# Editing a minibinder against NapD

The starting design is a 72-residue helical minibinder that rests its first and fourth helices against the strands of NapD, a periplasmic nitrate reductase chaperone from Flavobacteriaceae.

Target sequence: MPIISYLAHPQDGKKESLINEISQLSNCEVIPAENKDLLIVVTDTNNKEEDEQLKEKIEALDSLKLLAMVSGFDTPKNN

Starting design: SMAGREFIMLVREYGMPFGASPERVRRVRRLLLRFARRHPQYRRVVERLLSIESPRAVHREVALIVVEYADQ

The two are predicted to dock like this:
């Protein structure tokens, strides 16, 4: 039962639109970061396939600029 | 700060979504408690994080901490 948290970076001026778009998706919780152009998104799905499909739906949203996983390997680059 | 970077590393380890064996969770929990003893200004946030029993609430809190402390 995968539970994953993300930082969702909205397109310029699209924070409220992105909140609304993600909030309409099943299995998503949206927590806007105060005073930052950034949302926390927590997904909770029944299996790996649903997790991947939900991530793809979120990544396809027009109001989204970048989706970055909080845990695991959103590591600094340039080793 | 060095303490802030160590905190973020430990918090991300605590919230890792895959391979979270009970033994790994217990080990990271102990590391967070030791960190809080060395850095008392983090004690309340560590205690709050470690008090959460729901997996979804843990992942939510980890993300909130990362956002709040990313500039440390």
């Amino acid at each position: 039962m995968p539970i994953i948290s993300y930082l969702a970076h909205p397109q310029d001026g699209k924070k409220e639109s992105l909140i609304n778009e993600i909030s309409q998706l099943s299995n998503c919780e949206v927590i806007p970061a105060e005073n930052k152009d950034l949302l926390i998104v927590v997904t909770d799905t029944n299996n790996k396939e649903e997790d991947e499909q939900l991530k793809e739906k979120i990544e396809a949203l027009d109001s989204l600029k970048l989706l970055a996983m909080v845990s695991g390997f959103d590591t600094p680059k340039n080793n | 700060s060095m303490a802030g970077r160590e905190f973020i590393m430990l918090v991300r380890e605590y919230g890792m979504p895959f391979g979270a064996s009970p033994e790994r969770v217990r080990r990271v929990r102990r590391l967070l408690l030791r960190f809080a003893r060395r850095h008392p200004q983090y004690r309340r946030v560590v205690e709050r994080l470690l008090s959460i029993e729901s997996p979804r609430a843990v992942h939510r809190e980890v993300a909130l901490i990362v956002v709040e402390y990313a500039d440390q």

On binder helix 4, Arg56 and His59 lean on target Ile3, while Arg60 forms a salt bridge with target Glu29. Binder Ala63, Leu64, Val66 and Val67 cover a hydrophobic patch made of target Leu7, Leu38, Ile40 and Val70. From helix 1, Arg12 hydrogen-bonds to the backbone of target Val70, and Met16 lies against target Gly72 and Phe73.

All structures and changes in binding here are computed, not measured. Edited positions always belong to the binder.

## Trial 1: P17A and H59L

Does predicted binding get worse or better with P17A and H59L? Far better, most likely.

His59 rests only on target Ile3, whereas Leu59 also reaches target Ser71, Gly72 and Phe73. Binder Arg12 and Met16 gain backbone hydrogen bonds to target Ser71, and binder Pro55 takes over from Met16 against target Phe73. Nonpolar leucine probably fits this site more snugly. Position 17 has no lasting contact, but removing a helical proline could also help. Both edits enter the running best.

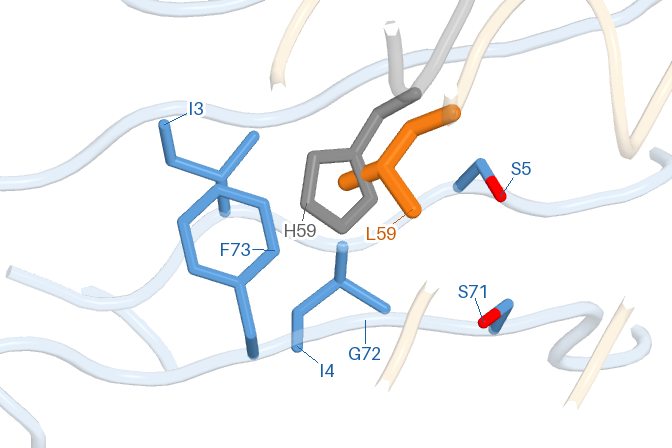
H59L, with the old side chain gray, the new one orange, and target residues including Ile3, Ser71 and Phe73 blue. The close-ups each come from a single predicted structure, whose polar contacts are dashed; the text follows the consensus of the predictions, so the two can differ.

## Trial 2: E13G and V28S

How do E13G and V28S change predicted affinity? They probably lower it.

Neither position engages the target before or after, so contacts offer no explanation. Glycine and serine may make their helices less stable.

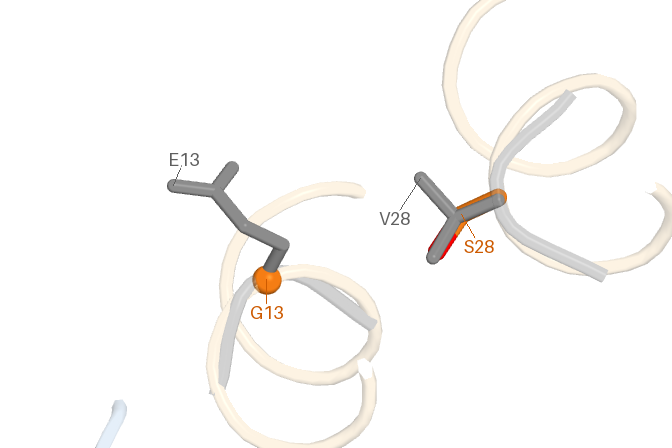
E13G and V28S, with no target residue close enough to draw.

## Trial 3: G15M and P55N

Do G15M and P55N weaken the modelled interaction? Yes, severely.

The variant cannot be placed reliably. In the running best, Gly15 grazes target Ser71, Gly72 and Phe73, so methionine may lack room. Polar asparagine may also be a poor substitute for Pro55 against the ring of target Phe73.

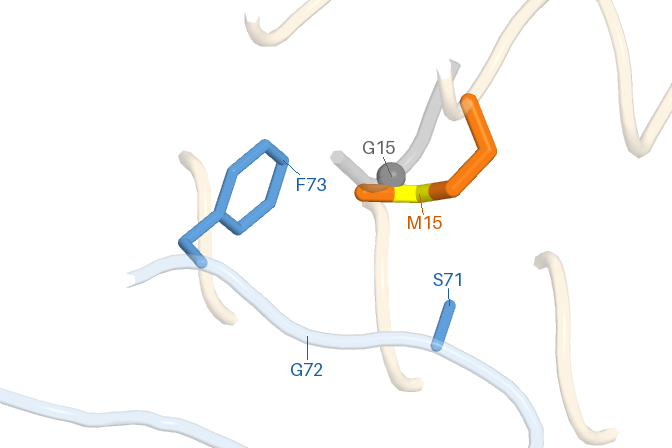
G15M beside target Ser71, Gly72 and Phe73.

## Trial 4: G4A and F7L

How does the G4A, F7L variant stack up against the running best on predicted binding? Ahead of it.

Contacts do not explain this, since neither position holds on to the target in either design. Alanine may steady helix 1, or leucine may suit the binder's own fold. Both edits are carried forward.

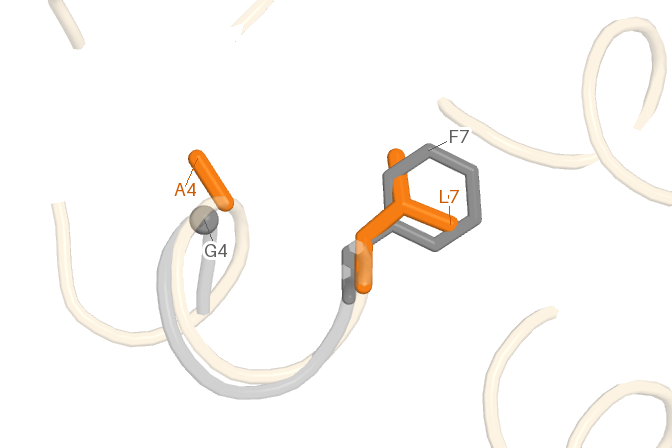
G4A and F7L, with no target residue near enough to show.

## Trial 5: G15Y and L59W

Does predicted binding survive G15Y and L59W intact? No, it weakens sharply.

No dependable arrangement emerges. Gly15 and Leu59 both face target Ser71 through Phe73, and large aromatic rings probably overcrowd that stretch.

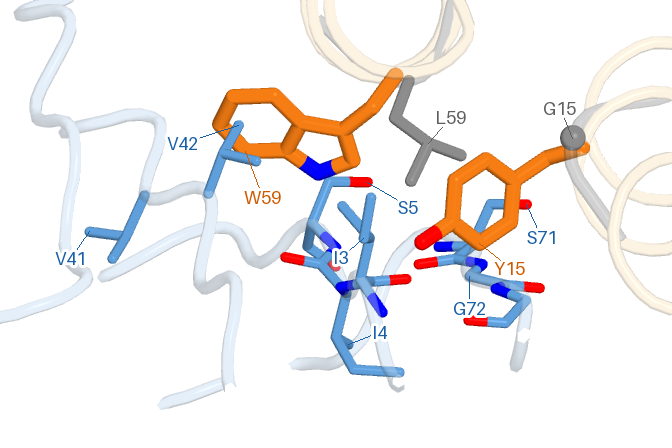
L59W and G15Y laid onto the earlier design's pose, near target Ile3, Val42, Ser71 and Phe73.

## Trial 6: P55F and R56N

How would P55F and R56N change the interaction? They are predicted to weaken it.

Phe55 keeps proline's contact with target Phe73 and adds target Ile3 and Thr75. However, Arg56 in the running best lies on target Ile3 and forms salt bridges with target Glu29 and Asp44, while Asn56 offers only a hydrogen bond to Asp44. Binder Arg12 also stops leaning on target Val70. The lost charge pairing may outweigh the added packing.

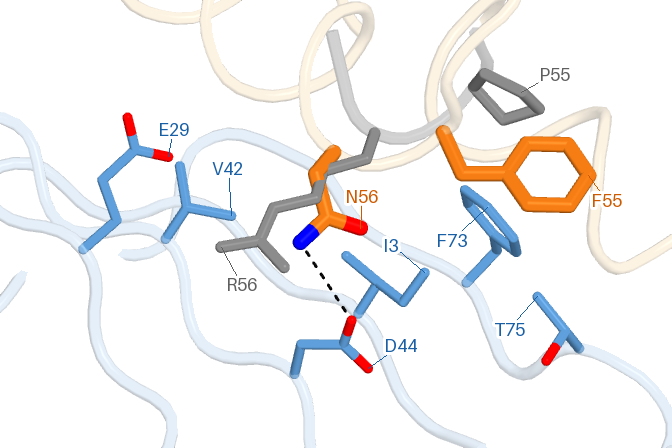
R56N and P55F near target Ile3, Glu29, Asp44 and Phe73.

## Trial 7: R56E and L59R

Does predicted binding get worse or better with R56E and L59R? Much worse, most likely.

The binder finds no convincing placement. Glu56 would probably repel target Glu29 and Asp44, the arginine's former partners, and Arg59 would bury a charge where leucine meets target Ile3 and Phe73.

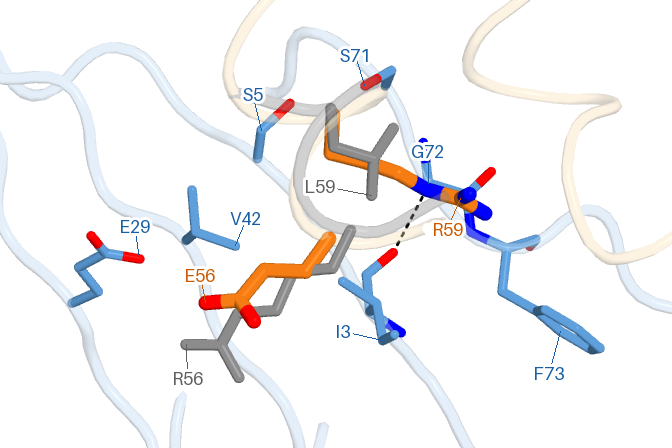
L59R and R56E near target Ile3, Glu29 and Phe73.

## Trial 8: M16R and L59Q

How do M16R and L59Q change computed affinity? They probably reduce it.

Arg16 retains methionine's backbone hydrogen bond to target Ser71. Gln59 keeps most of leucine's contacts and adds hydrogen bonds to target Ser71 and the Gly72 backbone. These may not repay the cost of taking a polar amide out of water, though M16R could contribute too.

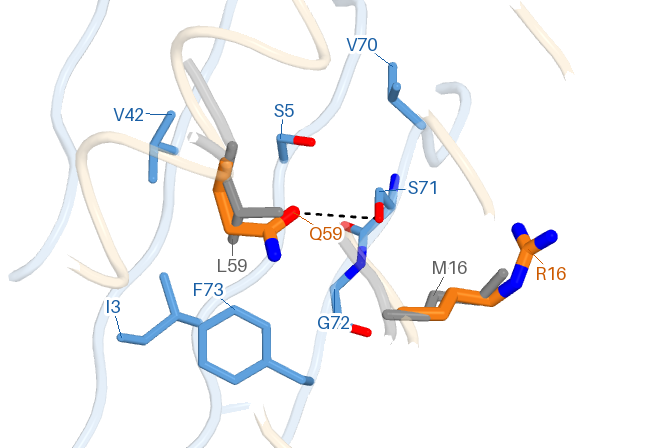
L59Q and M16R near target Ile3, Ser71 and Gly72.

## Trial 9: M16H and F18V

Do M16H and F18V weaken the modelled interaction? No, it is essentially unaffected.

Val18 meets target Phe73 as Phe18 does. His16 rests on target Ser71 and hydrogen-bonds to the Gly72 backbone instead. Binder Gly19 gains a backbone hydrogen bond to target Thr75, while binder Arg12 loses its own to Ser71. The changes seem to balance, and the running best stays.

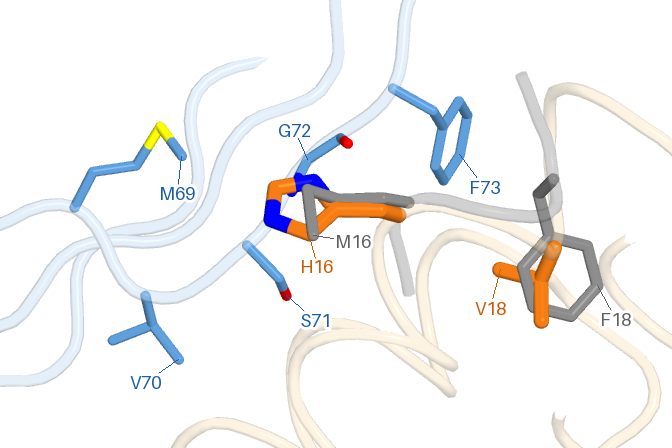
M16H and F18V beside target Ser71, Gly72 and Phe73.

## Trial 10: M16E and L59Q

How does the M16E, L59Q variant compare with the running best on predicted binding? It falls behind.

Glu16 lies against target Ser71 and bonds to the Gly72 backbone. Gln59 hydrogen-bonds to target Ser71, but of leucine's packing it keeps only target Ile3. Binder Arg12 also loses its packing against target Val70. Thinner nonpolar contact is a plausible cause.

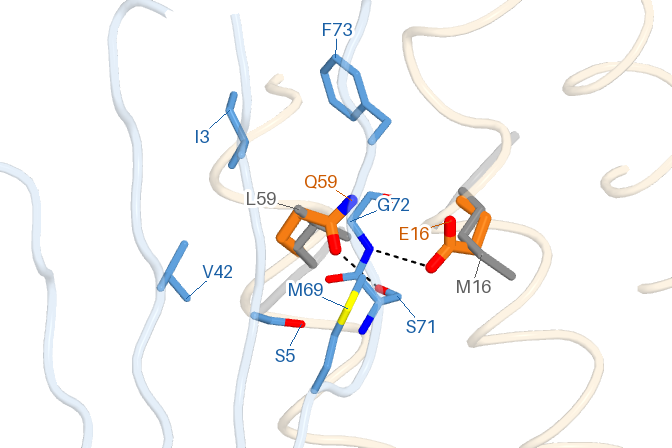
L59Q and M16E near target Ile3, Ser71 and Gly72.

## Trial 11: M16N and G19I

Does predicted binding survive M16N and G19I intact? No, it weakens greatly.

Asn16 bonds to the backbone of target Gly72. Ile19 presses on target Phe73, which glycine only brushes, and binder Phe18 and Pro55 both lose that ring. Binder Arg12 loses its bond to target Ser71. Bulk at position 19 may displace its neighbours.

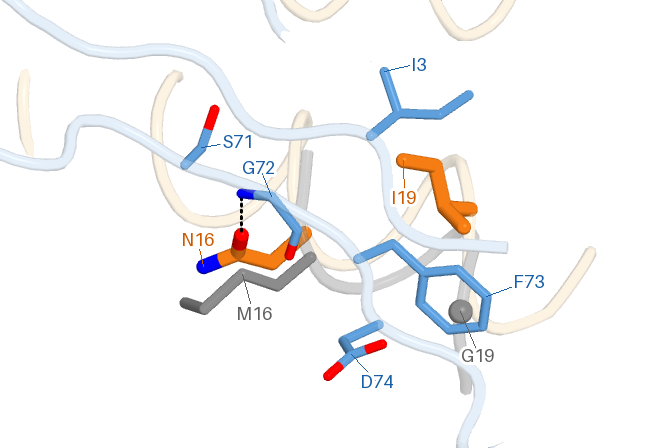
M16N and G19I near target Gly72, Phe73 and Asp74.

## Trial 12: L59H and E68R

How would L59H and E68R change the interaction? They are expected to weaken it.

His59 hydrogen-bonds to target Ser5 and Ser71 but gives up leucine's contact with target Gly72 and Phe73. Binder Arg12 and Met16 lose their backbone bonds to Ser71. Arg68, replacing a glutamate with no stable contact, merely skims target Lys36, so position 59 seems the likelier cause.

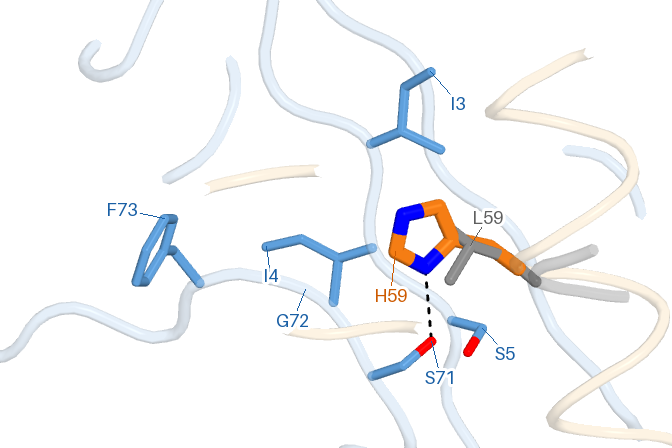
L59H among target Ile3, Ser5, Ser71 and Phe73.

## Trial 13: F18W and V66R

Does predicted binding get worse or better with F18W and V66R? Far worse, most likely.

Trp18 stays on target Phe73, and Arg66 keeps target Val70 while adding target Leu7. Yet binder Arg12 and Met16 lose their backbone bonds to target Ser71. Either larger residue could nudge helix 1 aside, and arginine brings charge to a hydrophobic patch.

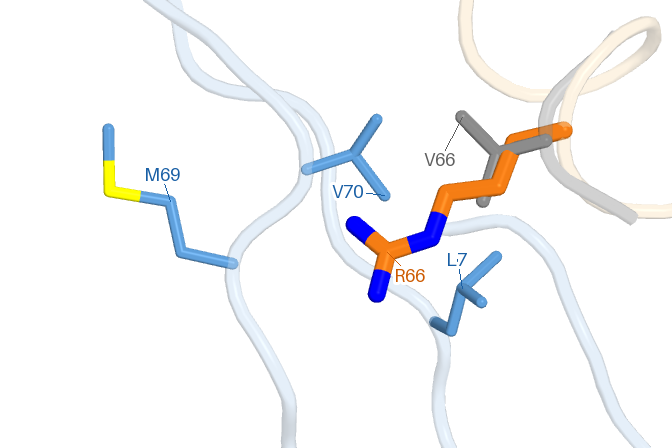
V66R beside target Leu7, Met69 and Val70.

## Trial 14: A63W and L64I

How do A63W and L64I change predicted affinity? They probably lower it steeply.

The binder's placement becomes uncertain. Ala63 nestles against target Ile40 and Val70, where tryptophan is unlikely to fit. L64I, also beside target Ile40, is chemically milder, but its effect cannot be separated.

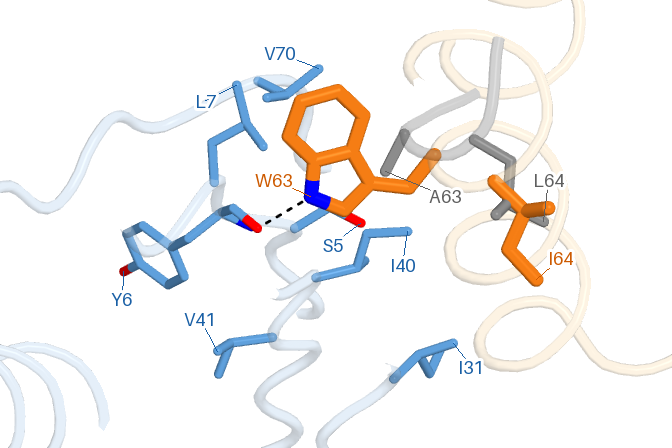
A63W and L64I near target Leu7, Ile40 and Val70.

## Trial 15: R12M and L59Q

Do R12M and L59Q weaken the modelled interaction? Yes, by a large margin.

Met12 still touches target Val70 but cannot supply arginine's hydrogen bond to its backbone. Gln59 bonds to target Ser71 and Gly72 while leaving Phe73. The drop exceeds those of the earlier L59Q variants, suggesting that the Arg12 side chain matters.

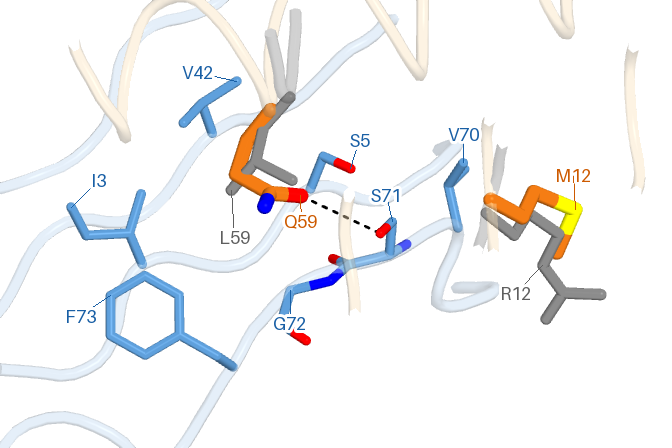
L59Q and R12M near target Ile3, Val70 and Ser71.

## Trial 16: M16L and A63L

How does the M16L, A63L variant stack up against the running best on predicted binding? Far behind it.

No trustworthy complex results. Met16 bonds to target Ser71 through its backbone, which leucine could also do. Suspicion falls on Leu63, which, like tryptophan, may overfill alanine's space against target Ile40 and Val70.

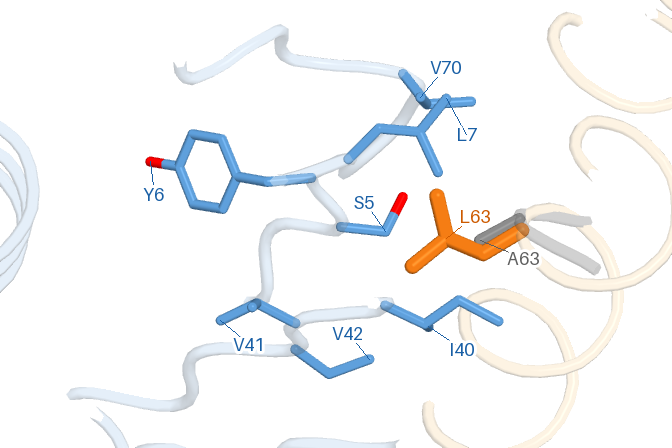
A63L near target Ser5, Ile40 and Val70.

## Trial 17: G19F and L59S

Does predicted binding survive G19F and L59S intact? No, it drops sharply.

Ser59 scarcely reaches target Ile3 and Ser71, probably leaving a gap where leucine sits. Phe19 gains packing against target Ile3 and Phe73, but binder Phe18 loses that ring, and binder Arg12 and Met16 lose their bonds to target Ser71.

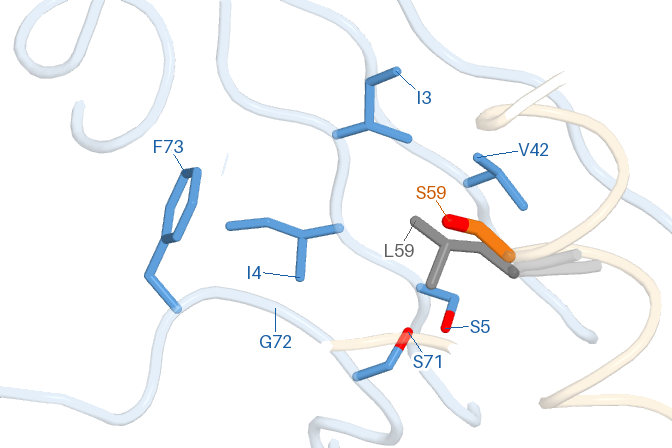
L59S among target Ile3, Ser5, Val42 and Ser71.

## Trial 18: F18L and F35L

How would F18L and F35L change the modelled interaction? They likely wouldn't change it.

Leu18 preserves the contact with target Phe73, as valine does, so an aromatic ring seems unnecessary here. Position 35 has no sustained target contact with either side chain. Neither edit is kept.

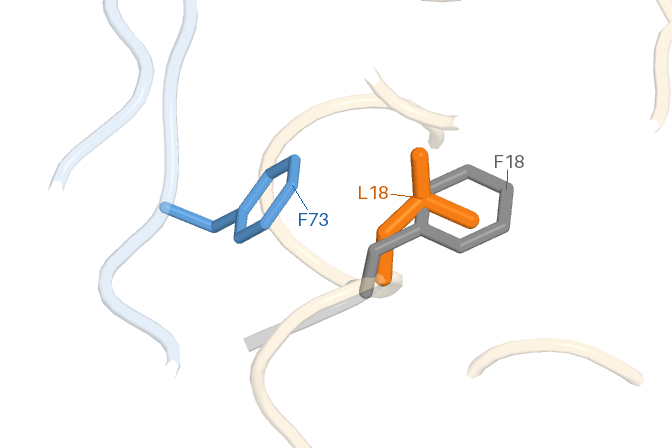
F18L beside target Phe73.

## Trial 19: G15Y and R60Y

Does predicted binding get worse or better with G15Y and R60Y? Much worse, most likely.

The variant has no reliable bound position. Arg60 lies on target Ile31 and pairs with target Glu29, a salt bridge that tyrosine cannot make. Crowding at position 15 could be enough by itself, since every variant enlarging Gly15 fares similarly.

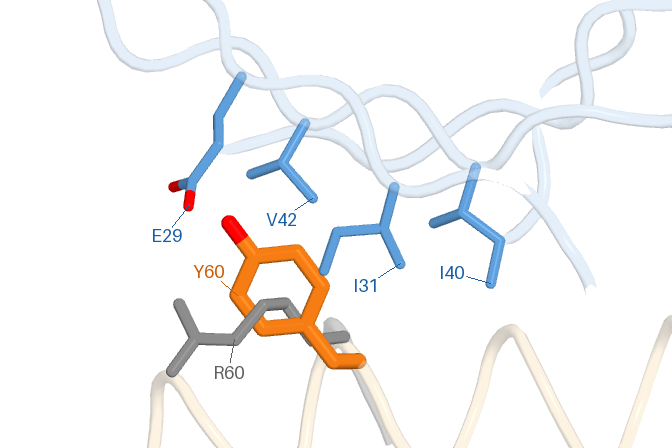
R60Y near target Glu29, Ile31, Ile40 and Val42.

## The design with G4A, F7L, P17A and H59L

The overall best comes from trial 4 and is predicted to bind far better than the start, with a confidently modelled interface.

Final design: SMAARELIMLVREYGMAFGASPERVRRVRRLLLRFARRHPQYRRVVERLLSIESPRAVLREVALIVVEYADQ

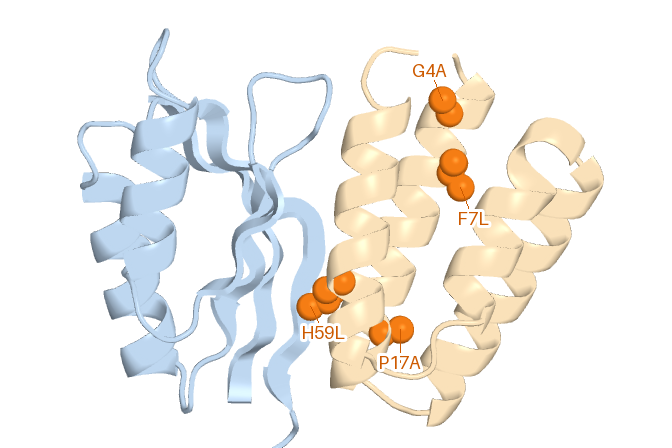
The final complex, with the target pale blue, the binder pale orange and the side chains changed by G4A, F7L, P17A and H59L as orange spheres.

## What NapD wants from a binder

Because the edits come in pairs, preferences at single positions are inferences. On binder helix 4, the predictions favor a medium-sized hydrophobic residue at 59, with leucine spanning target Ile3 and Phe73. They favor a small alanine at 63, with nonpolar Leu64, Val66 and Val67 covering the target's hydrophobic patch. Arginines at 56 and 60 complement the acidic area formed by target Glu29 and Asp44.

On binder helix 1, they favor Arg12 bonded to the backbone of target Val70, glycines at 15 and 19, and a nonpolar residue at 18 against target Phe73, where phenylalanine, leucine and valine all appear to serve.

The predictions argue against added bulk at 15, 19 or 63, polar or oversized residues at 59, charge at 66, and removal of the interface arginines. New contacts count for little when they come at the expense of this close fit.